Client: The site centres on a valine in a helical stretch of the target. What are the two molecules?

Consultant: The target is the lipoyl-binding domain of putative glycine cleavage system H protein 3 from Dictyostelium discoideum, and the binder is a nanobody. All structures and binding effects here are model predictions, not experimental findings.

Client: This is the target sequence: TCTLGITKYASDQLKSIVNINLPDLNSTITRKQPFGNIESTKTVADLFSDVDGKAVLLNSDVIVDPTIVSHSPEDKGWLIKME

This is the starting nanobody, numbered sequentially: QVQLVETGGGLVQTGGSLRLSCKASGRDYEIGNTGWFRQAPGKERDFVAKIQWEFGTTTYADSVKGRFTISRDNASNMVYLLMNNLKPEDTAVYYCAAGMKPEGDEDPDSKKIYWGQGTQVTVSS

Here is the predicted structure of the unmutated complex.
């Protein structure tokens, strides 16, 4: 099981994160294909995995409050867990 | 202490409809972004729908698009999930979750995510 998220650097470059779209639970994640996106006030950034797998857990708190990713990108702001 | 309370669950036939309600039980809190999630037996909690505070933008899981509608009523401080054309795979405990902060508090760190206790939805074939 691995945890996917964004780095603090990436979070800082996005500025004000206003929405995060994640895949459905148990969906297939294919490397080099976006599994979701982050919307900020300036842009939309696609999310990619380095490996193939299946989304087995979503961070429900982040789905409700995307600002968690801005404030705690490498701790509480994880996005999905995959196998 | 503030709580979210879900109501409106129950038993319904395939093809039927239900409307779930989510209400904050505390006063003097601003309810913000709100989402509905569901958990079927033996599975992890999954996203269903959310509504964003600022512009009322809605987002749905693919499995419910076109059948479910999330909405809010600021006057009653309520968020609703209208579920139409229900299927047996929609059977789950449904939870609402919302960001809430004390009214007038400008500190972004005062916002916390609250979860309800859940309401059971059972769709029979």
């Amino acid at each position: 099981t691995c945890t996917l998220g964004i780095t603090k650097y990436a979070s800082d470059q996005l500025k004000s994160i206003v929405n995060i779209n994640l895949p459905d639970l148990n969906s297939t994640i294919t490397r080099k294909q976006p599994f979701g996106n982050i919307e900020s006030t300036k842009t939309v950034a696609d999310l990619f995995s380095d490996v193939d797998g299946k989304a087995v857990l979503l961070n429900s708190d982040v789905i409700v409050d995307p600002t968690i990713v801005s404030h705690s990108p490498e701790d509480k702001g994880w996005l999905i867990k995959m196998e | 202490q503030v709580q979210l309370v879900e109501t409106g669950g129950g038993l319904v036939q395939t093809g039927g409809s239900l409307r779930l309600s989510c209400k904050a039980s505390g006063r003097d809190y601003e309810i913000g972004n709100t989402g509905w999630f569901r958990q079927a037996p033996g599975k992890e909690r999954d996203f269903v729908a959310k509504i964003q505070w600022e512009f009322g933008t809605t987002t749905y899981a693919d499995s419910v698009k076109g059948r479910f509608t999330i909405s809010r009523d600021n006057a009653s401080n309520m968020v609703y999930l209208l579920m139409n054309n229900l299927k047996p795979e929609d059977t789950a405990v449904y939870y609402c979750a919302a960001g809430m902060k004390p009214e007038g508090d400008e500190d972004p760190d005062s916002k916390k995510i609250y979860w309800g206790q859940g309401t059971q939805v059972t769709v029979s074939s």

What happens with binder Ile113 to Val, in CDR3?

Consultant: Predicted affinity is about unchanged. Ile113 rests against target Asp61, Val64 and Asp65. The shorter valine loses Asp65, apparently at little cost, and the parent sequence keeps isoleucine.

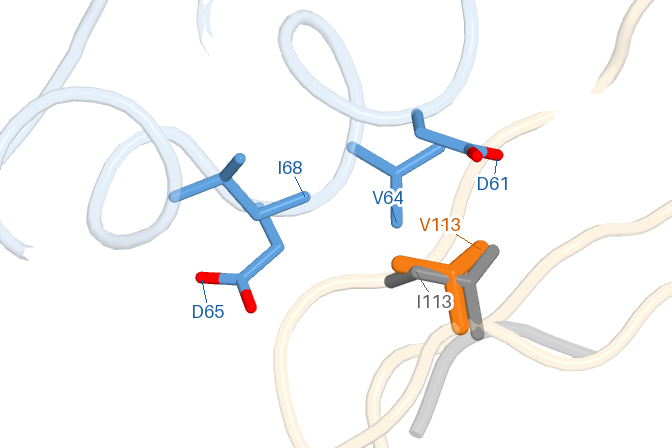
Ile113 to Val near target Asp61, Val64 and Asp65, with the old side chain gray, the new one orange and target residues blue. In every panel, a dashed line is a polar contact in that particular model; the text follows the consensus of the predictions, so the two can differ.

Client: And Gly35 to Glu, in CDR1?

Consultant: The mutant is predicted to bind far worse and is dropped. Gly35 only grazes target Val64, and with glutamate the model finds no reliable docking. A long, charged side chain probably cannot fit against this hydrophobic spot.

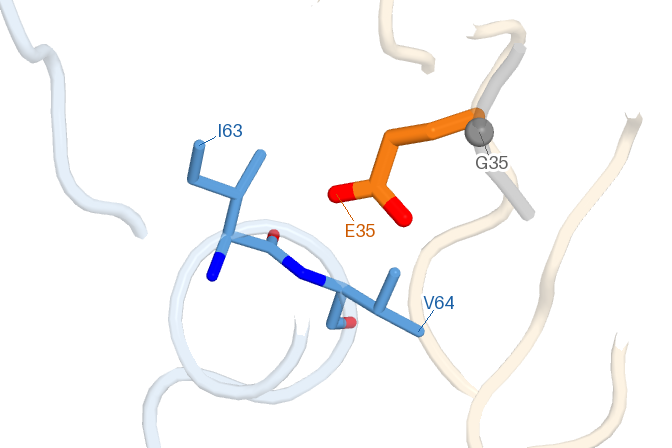
Gly35 to Glu near target Ile63 and Val64.

Client: What about Asn33 to Met, also in CDR1?

Consultant: It comes out ahead in the prediction and becomes the parent sequence. Asparagine hydrogen-bonds to the backbone of target Val64. Methionine gives up that bond but still lies against the valine, plausibly a better nonpolar match. Elsewhere, binder Asp62 and Ser63 gain hydrogen bonds to target Asp24, while binder Trp115 loses its bond to target Asp61.

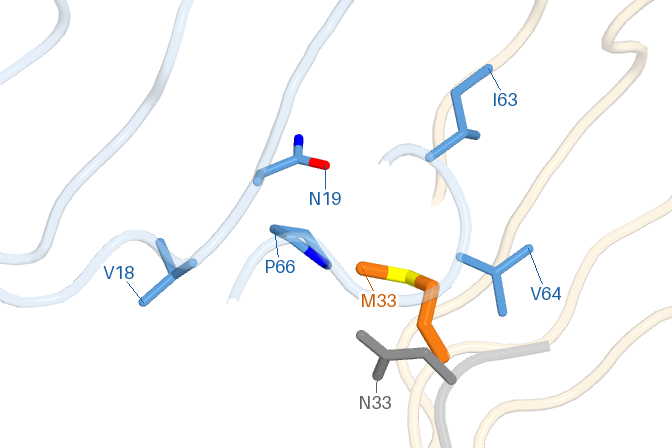
Asn33 to Met near target Val64 and Pro66.

Client: Suppose we combine Met33 to Arg with Ala97 to Thr and Gly99 to Ser in CDR3?

Consultant: Predicted affinity decreases sharply, so Met33 stays. Arg33 forms a salt bridge with target Asp65 and a hydrogen bond to the Val18 backbone, Thr97 meets Val64, and Ser99 bonds to Asp65. However, binder Asp46 loses target Leu25, and binder Lys50 loses the target Ile20 backbone. The new contacts may unseat the nanobody, though no single change can be blamed.

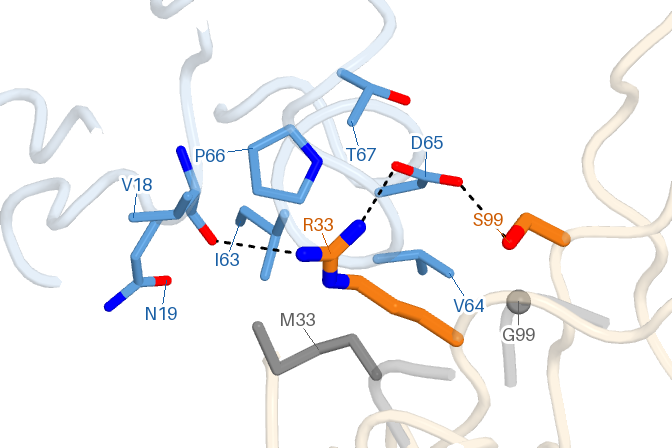
Met33 to Arg and Gly99 to Ser near target Val18, Val64 and Asp65.

Client: How about Thr34 to Ala, in CDR1, with Gly99 to Val?

Consultant: This pair is predicted to bind better and is carried forward. Position 34 has no stable target contact either way. Valine reaches target Val64 and Asp65 where glycine scarcely touched, and binder Lys111 gains a hydrogen bond to target Thr67, although Ile113 slips off Val64. Filling that space may help, but neither change is tested alone.

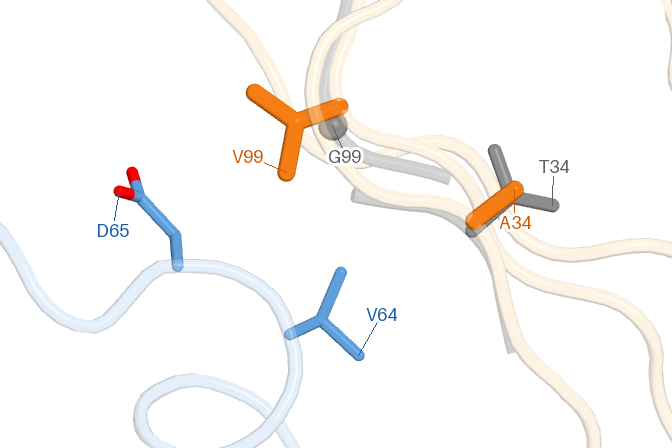
Gly99 to Val and Thr34 to Ala near target Val64 and Asp65.

Client: What does Lys111 to Arg do in CDR3?

Consultant: The prediction is level, and lysine stays. Arginine keeps the salt bridge with target Asp65 but loses the bond to Thr67, suggesting that the charge matters more.

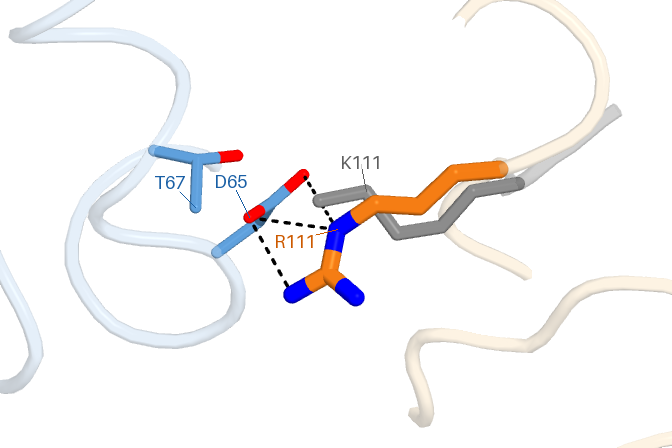
Lys111 to Arg near target Asp65 and Thr67.

Client: And Met33 to Tyr together with Ile113 to Val?

Consultant: The mutant is much less likely to bind, by the model, and is discarded. Methionine sits against target Val64 and isoleucine against Asp61 and Asp65, but the mutant has no dependable placement. Since Val113 was tolerated earlier, the bulky tyrosine is the likelier cause.

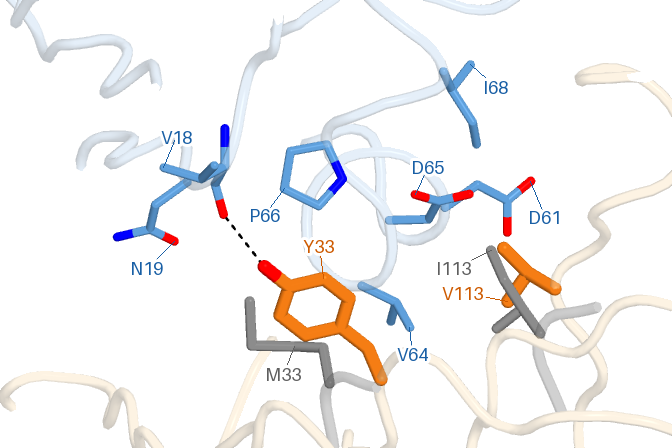
Ile113 to Val and Met33 to Tyr near target Asp61, Val64 and Pro66.

Client: What about Gly32 to Ile in CDR1, with Pro102 to Tyr and Glu103 to Asp in CDR3?

Consultant: Predicted affinity hardly moves, and the parent sequence stands. None of these positions holds the target before or after, although binder Ile113 regains target Val64.

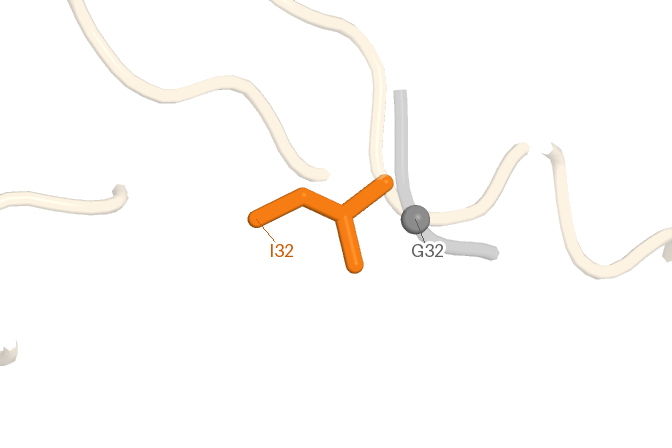
Gly32 to Ile, with no target residue close enough to show.

Client: And Glu106 to Pro, in CDR3?

Consultant: It ties in the prediction and is not kept. Neither side chain makes a lasting contact with the target.

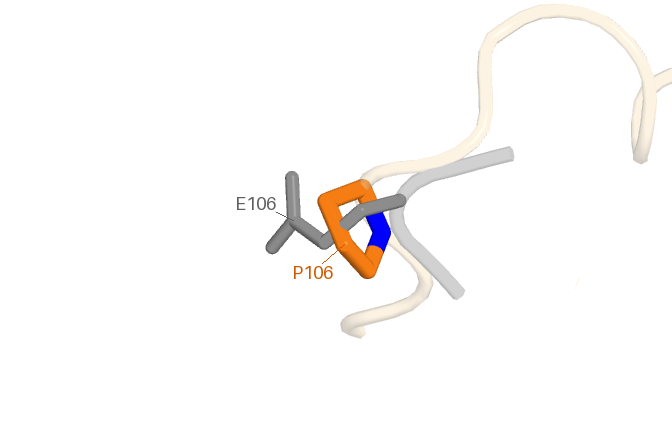
Glu106 to Pro, with no target residue within drawing range.

Client: How does Met33 to Gln fare?

Consultant: It is predicted to bind worse, so methionine remains. Glutamine hydrogen-bonds to the backbone of target Val64 but loses the packing against it. As with asparagine, a polar amide seems to suit this spot less well than a hydrophobic side chain.

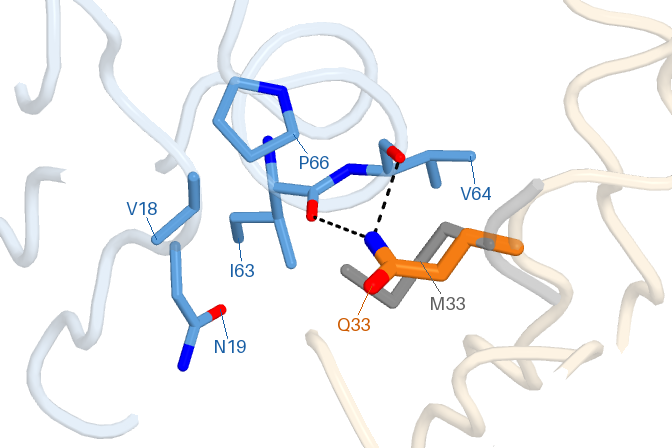
Met33 to Gln near target Val64 and Pro66.

Client: What if CDR3 takes Val99 to Leu, Pro102 to Tyr and Gly104 to Asp?

Consultant: The mutant is predicted to bind about as well, leaving the parent sequence in place. Leucine keeps target Asp65 and gives up Val64, which binder Ile113 picks up, perhaps an even trade. Positions 102 and 104 remain out of steady contact.

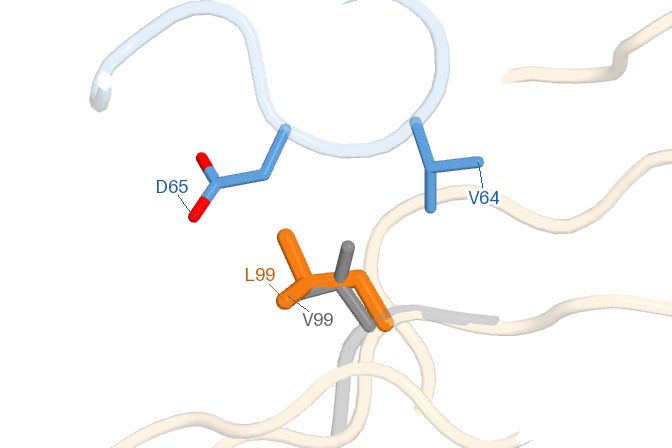
Val99 to Leu near target Val64 and Asp65.

Client: And Phe55 to Ser, in CDR2?

Consultant: The model expects essentially the same affinity, and phenylalanine stays. Neither residue engages the target consistently, so the ring appears to add little to the interface.

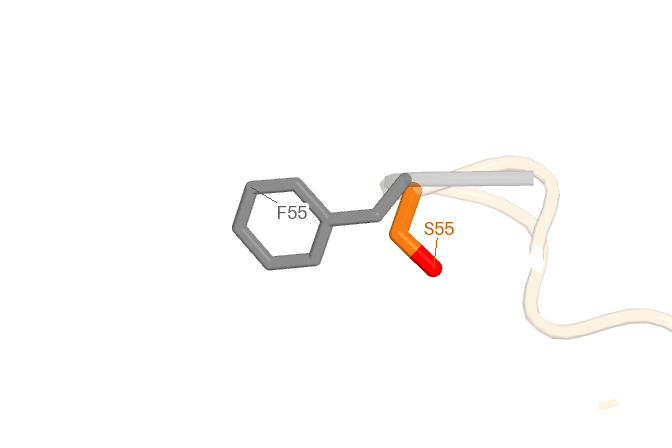
Phe55 to Ser, with no target residue near enough to draw.

Client: What about Lys111 to Tyr?

Consultant: It comes out behind in the prediction and is set aside. Tyrosine loses both the salt bridge to target Asp65 and the bond to Thr67, while binder Trp115 recovers its bond to target Asp61. Given that arginine was tolerated, the missing positive charge probably explains the decline.

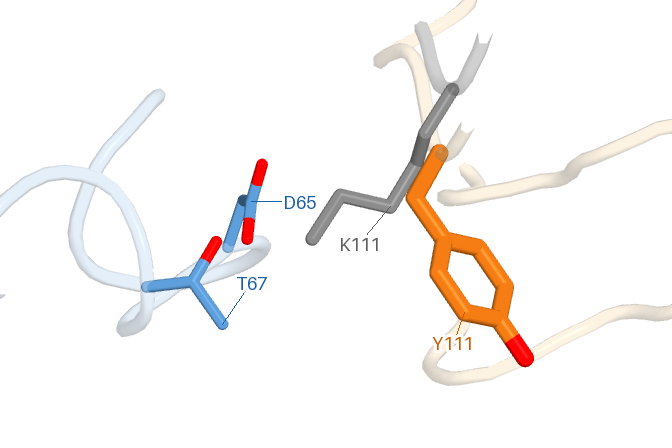
Lys111 to Tyr near target Asp65 and Thr67.

Client: Suppose we pair Met33 to Ile with Lys50 to Met and Thr59 to Ser in CDR2?

Consultant: Predicted affinity decreases steeply, and none is kept. The model cannot place this mutant with confidence. In the parent sequence, Met33 touches target Val64, Thr59 bonds to Asn19, and Lys50 bonds to Asn19 and the backbones of Ile20 and Ile63. Methionine cannot replace lysine's hydrogen bonds, which makes that change a suspect, though it is not isolated.

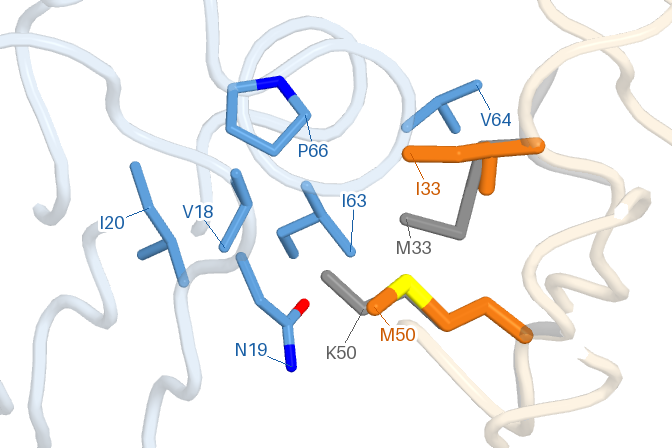
Lys50 to Met and Met33 to Ile, laid onto the parent sequence's pose, near target Asn19, Ile20, Ile63 and Val64.

Client: And Met33 to Ile with Thr59 to Asn and Val99 to Leu?

Consultant: This mutant is more likely to bind, by the model, and becomes the parent sequence. Ile33 covers target Pro66 as well as Val64, and Asn59 hydrogen-bonds to target Asn21 as well as Asn19. Leu99 keeps Asp65 and leaves Val64 to binder Ile113. The credit cannot be divided, but isoleucine evidently fits at 33, which strengthens the suspicion about losing Lys50.

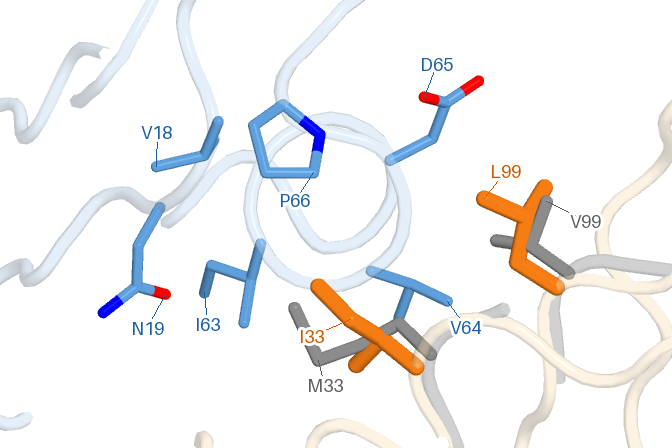
Met33 to Ile and Val99 to Leu near target Val64, Asp65 and Pro66.

Client: What happens with Gln52 to Thr, in CDR2, plus Ile113 to Thr?

Consultant: It comes out far behind in the prediction and is dropped. Gln52 brushes target Val18 and Asn19, whereas threonine has no steady contact. Thr113 keeps target Val64 but loses Asp61 and Asp65. A smaller, more polar residue may cover that helical surface poorly, but either change could contribute.

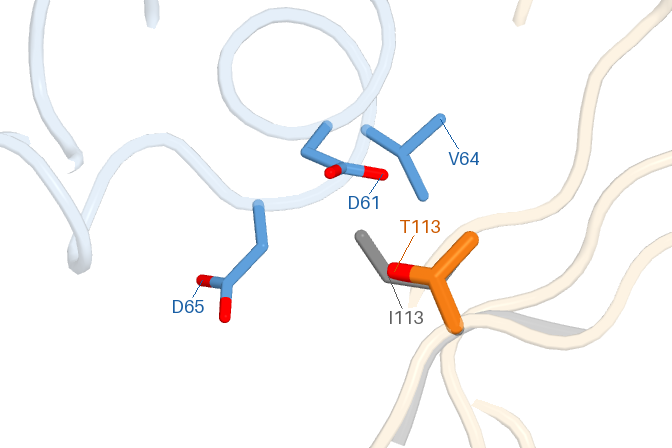
Ile113 to Thr near target Asp61, Val64 and Asp65.

Client: And Lys50 to Ile, Leu99 to Met and Lys111 to Arg?

Consultant: The mutant is predicted to bind far worse, with no trustworthy docking, so the parent sequence holds. Leu99 and Lys111 both normally meet target Asp65, and Arg111 was tolerated before. Isoleucine cannot make Lys50's hydrogen bonds to target Asn19, Ile20 and Ile63, again the likeliest cause, though Met99 is untested alone.

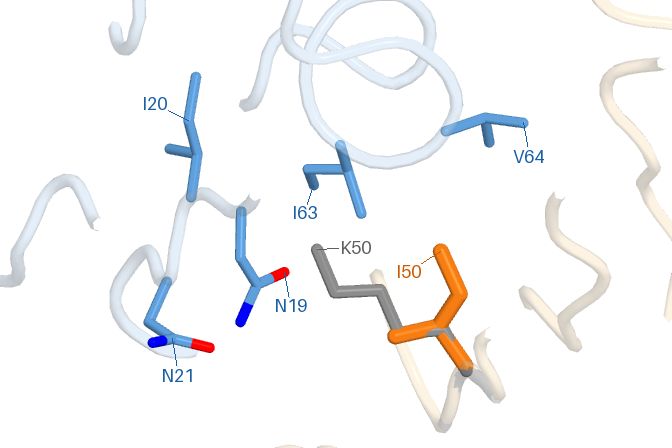
Lys50 to Ile, laid onto the parent sequence's pose, near target Asn19, Ile20 and Ile63.

Client: Which design is best overall?

Consultant: The one carrying Asn33 to Ile, Thr34 to Ala, Thr59 to Asn and Gly99 to Leu. It is predicted to bind far better than the start, with a confidently modelled interface.

Its sequence is: QVQLVETGGGLVQTGGSLRLSCKASGRDYEIGIAGWFRQAPGKERDFVAKIQWEFGTTNYADSVKGRFTISRDNASNMVYLLMNNLKPEDTAVYYCAALMKPEGDEDPDSKKIYWGQGTQVTVSS

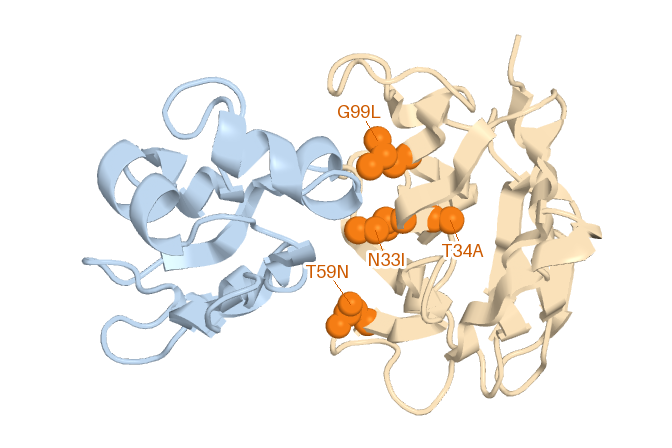
The final complex, with the target pale blue, the binder pale orange and side chains that differ from the start as orange spheres.

Client: So what does this target want from a binder?

Consultant: The predictions favor hydrophobic cover for its helical patch: methionine or isoleucine at binder position 33 against target Val64, valine or leucine at 99, and isoleucine or valine at 113. Framework Phe37, Phe47 and Trp115, never varied, cover target Ser60, Ile63 and Val64 between them.

Around that patch, they favor Lys50 bonding to target Asn19 and nearby backbone, a hydrogen-bonding residue such as asparagine at 59, and a positive charge at 111 facing target Asp65. They disfavor glutamate at 35, amides at 33 and an uncharged ring at 111. With less certainty, because those changes come in groups, they also disfavor arginine or tyrosine at 33, nonpolar replacements for Lys50, and threonine at both 52 and 113. Changes at loop positions away from the target make little predicted difference.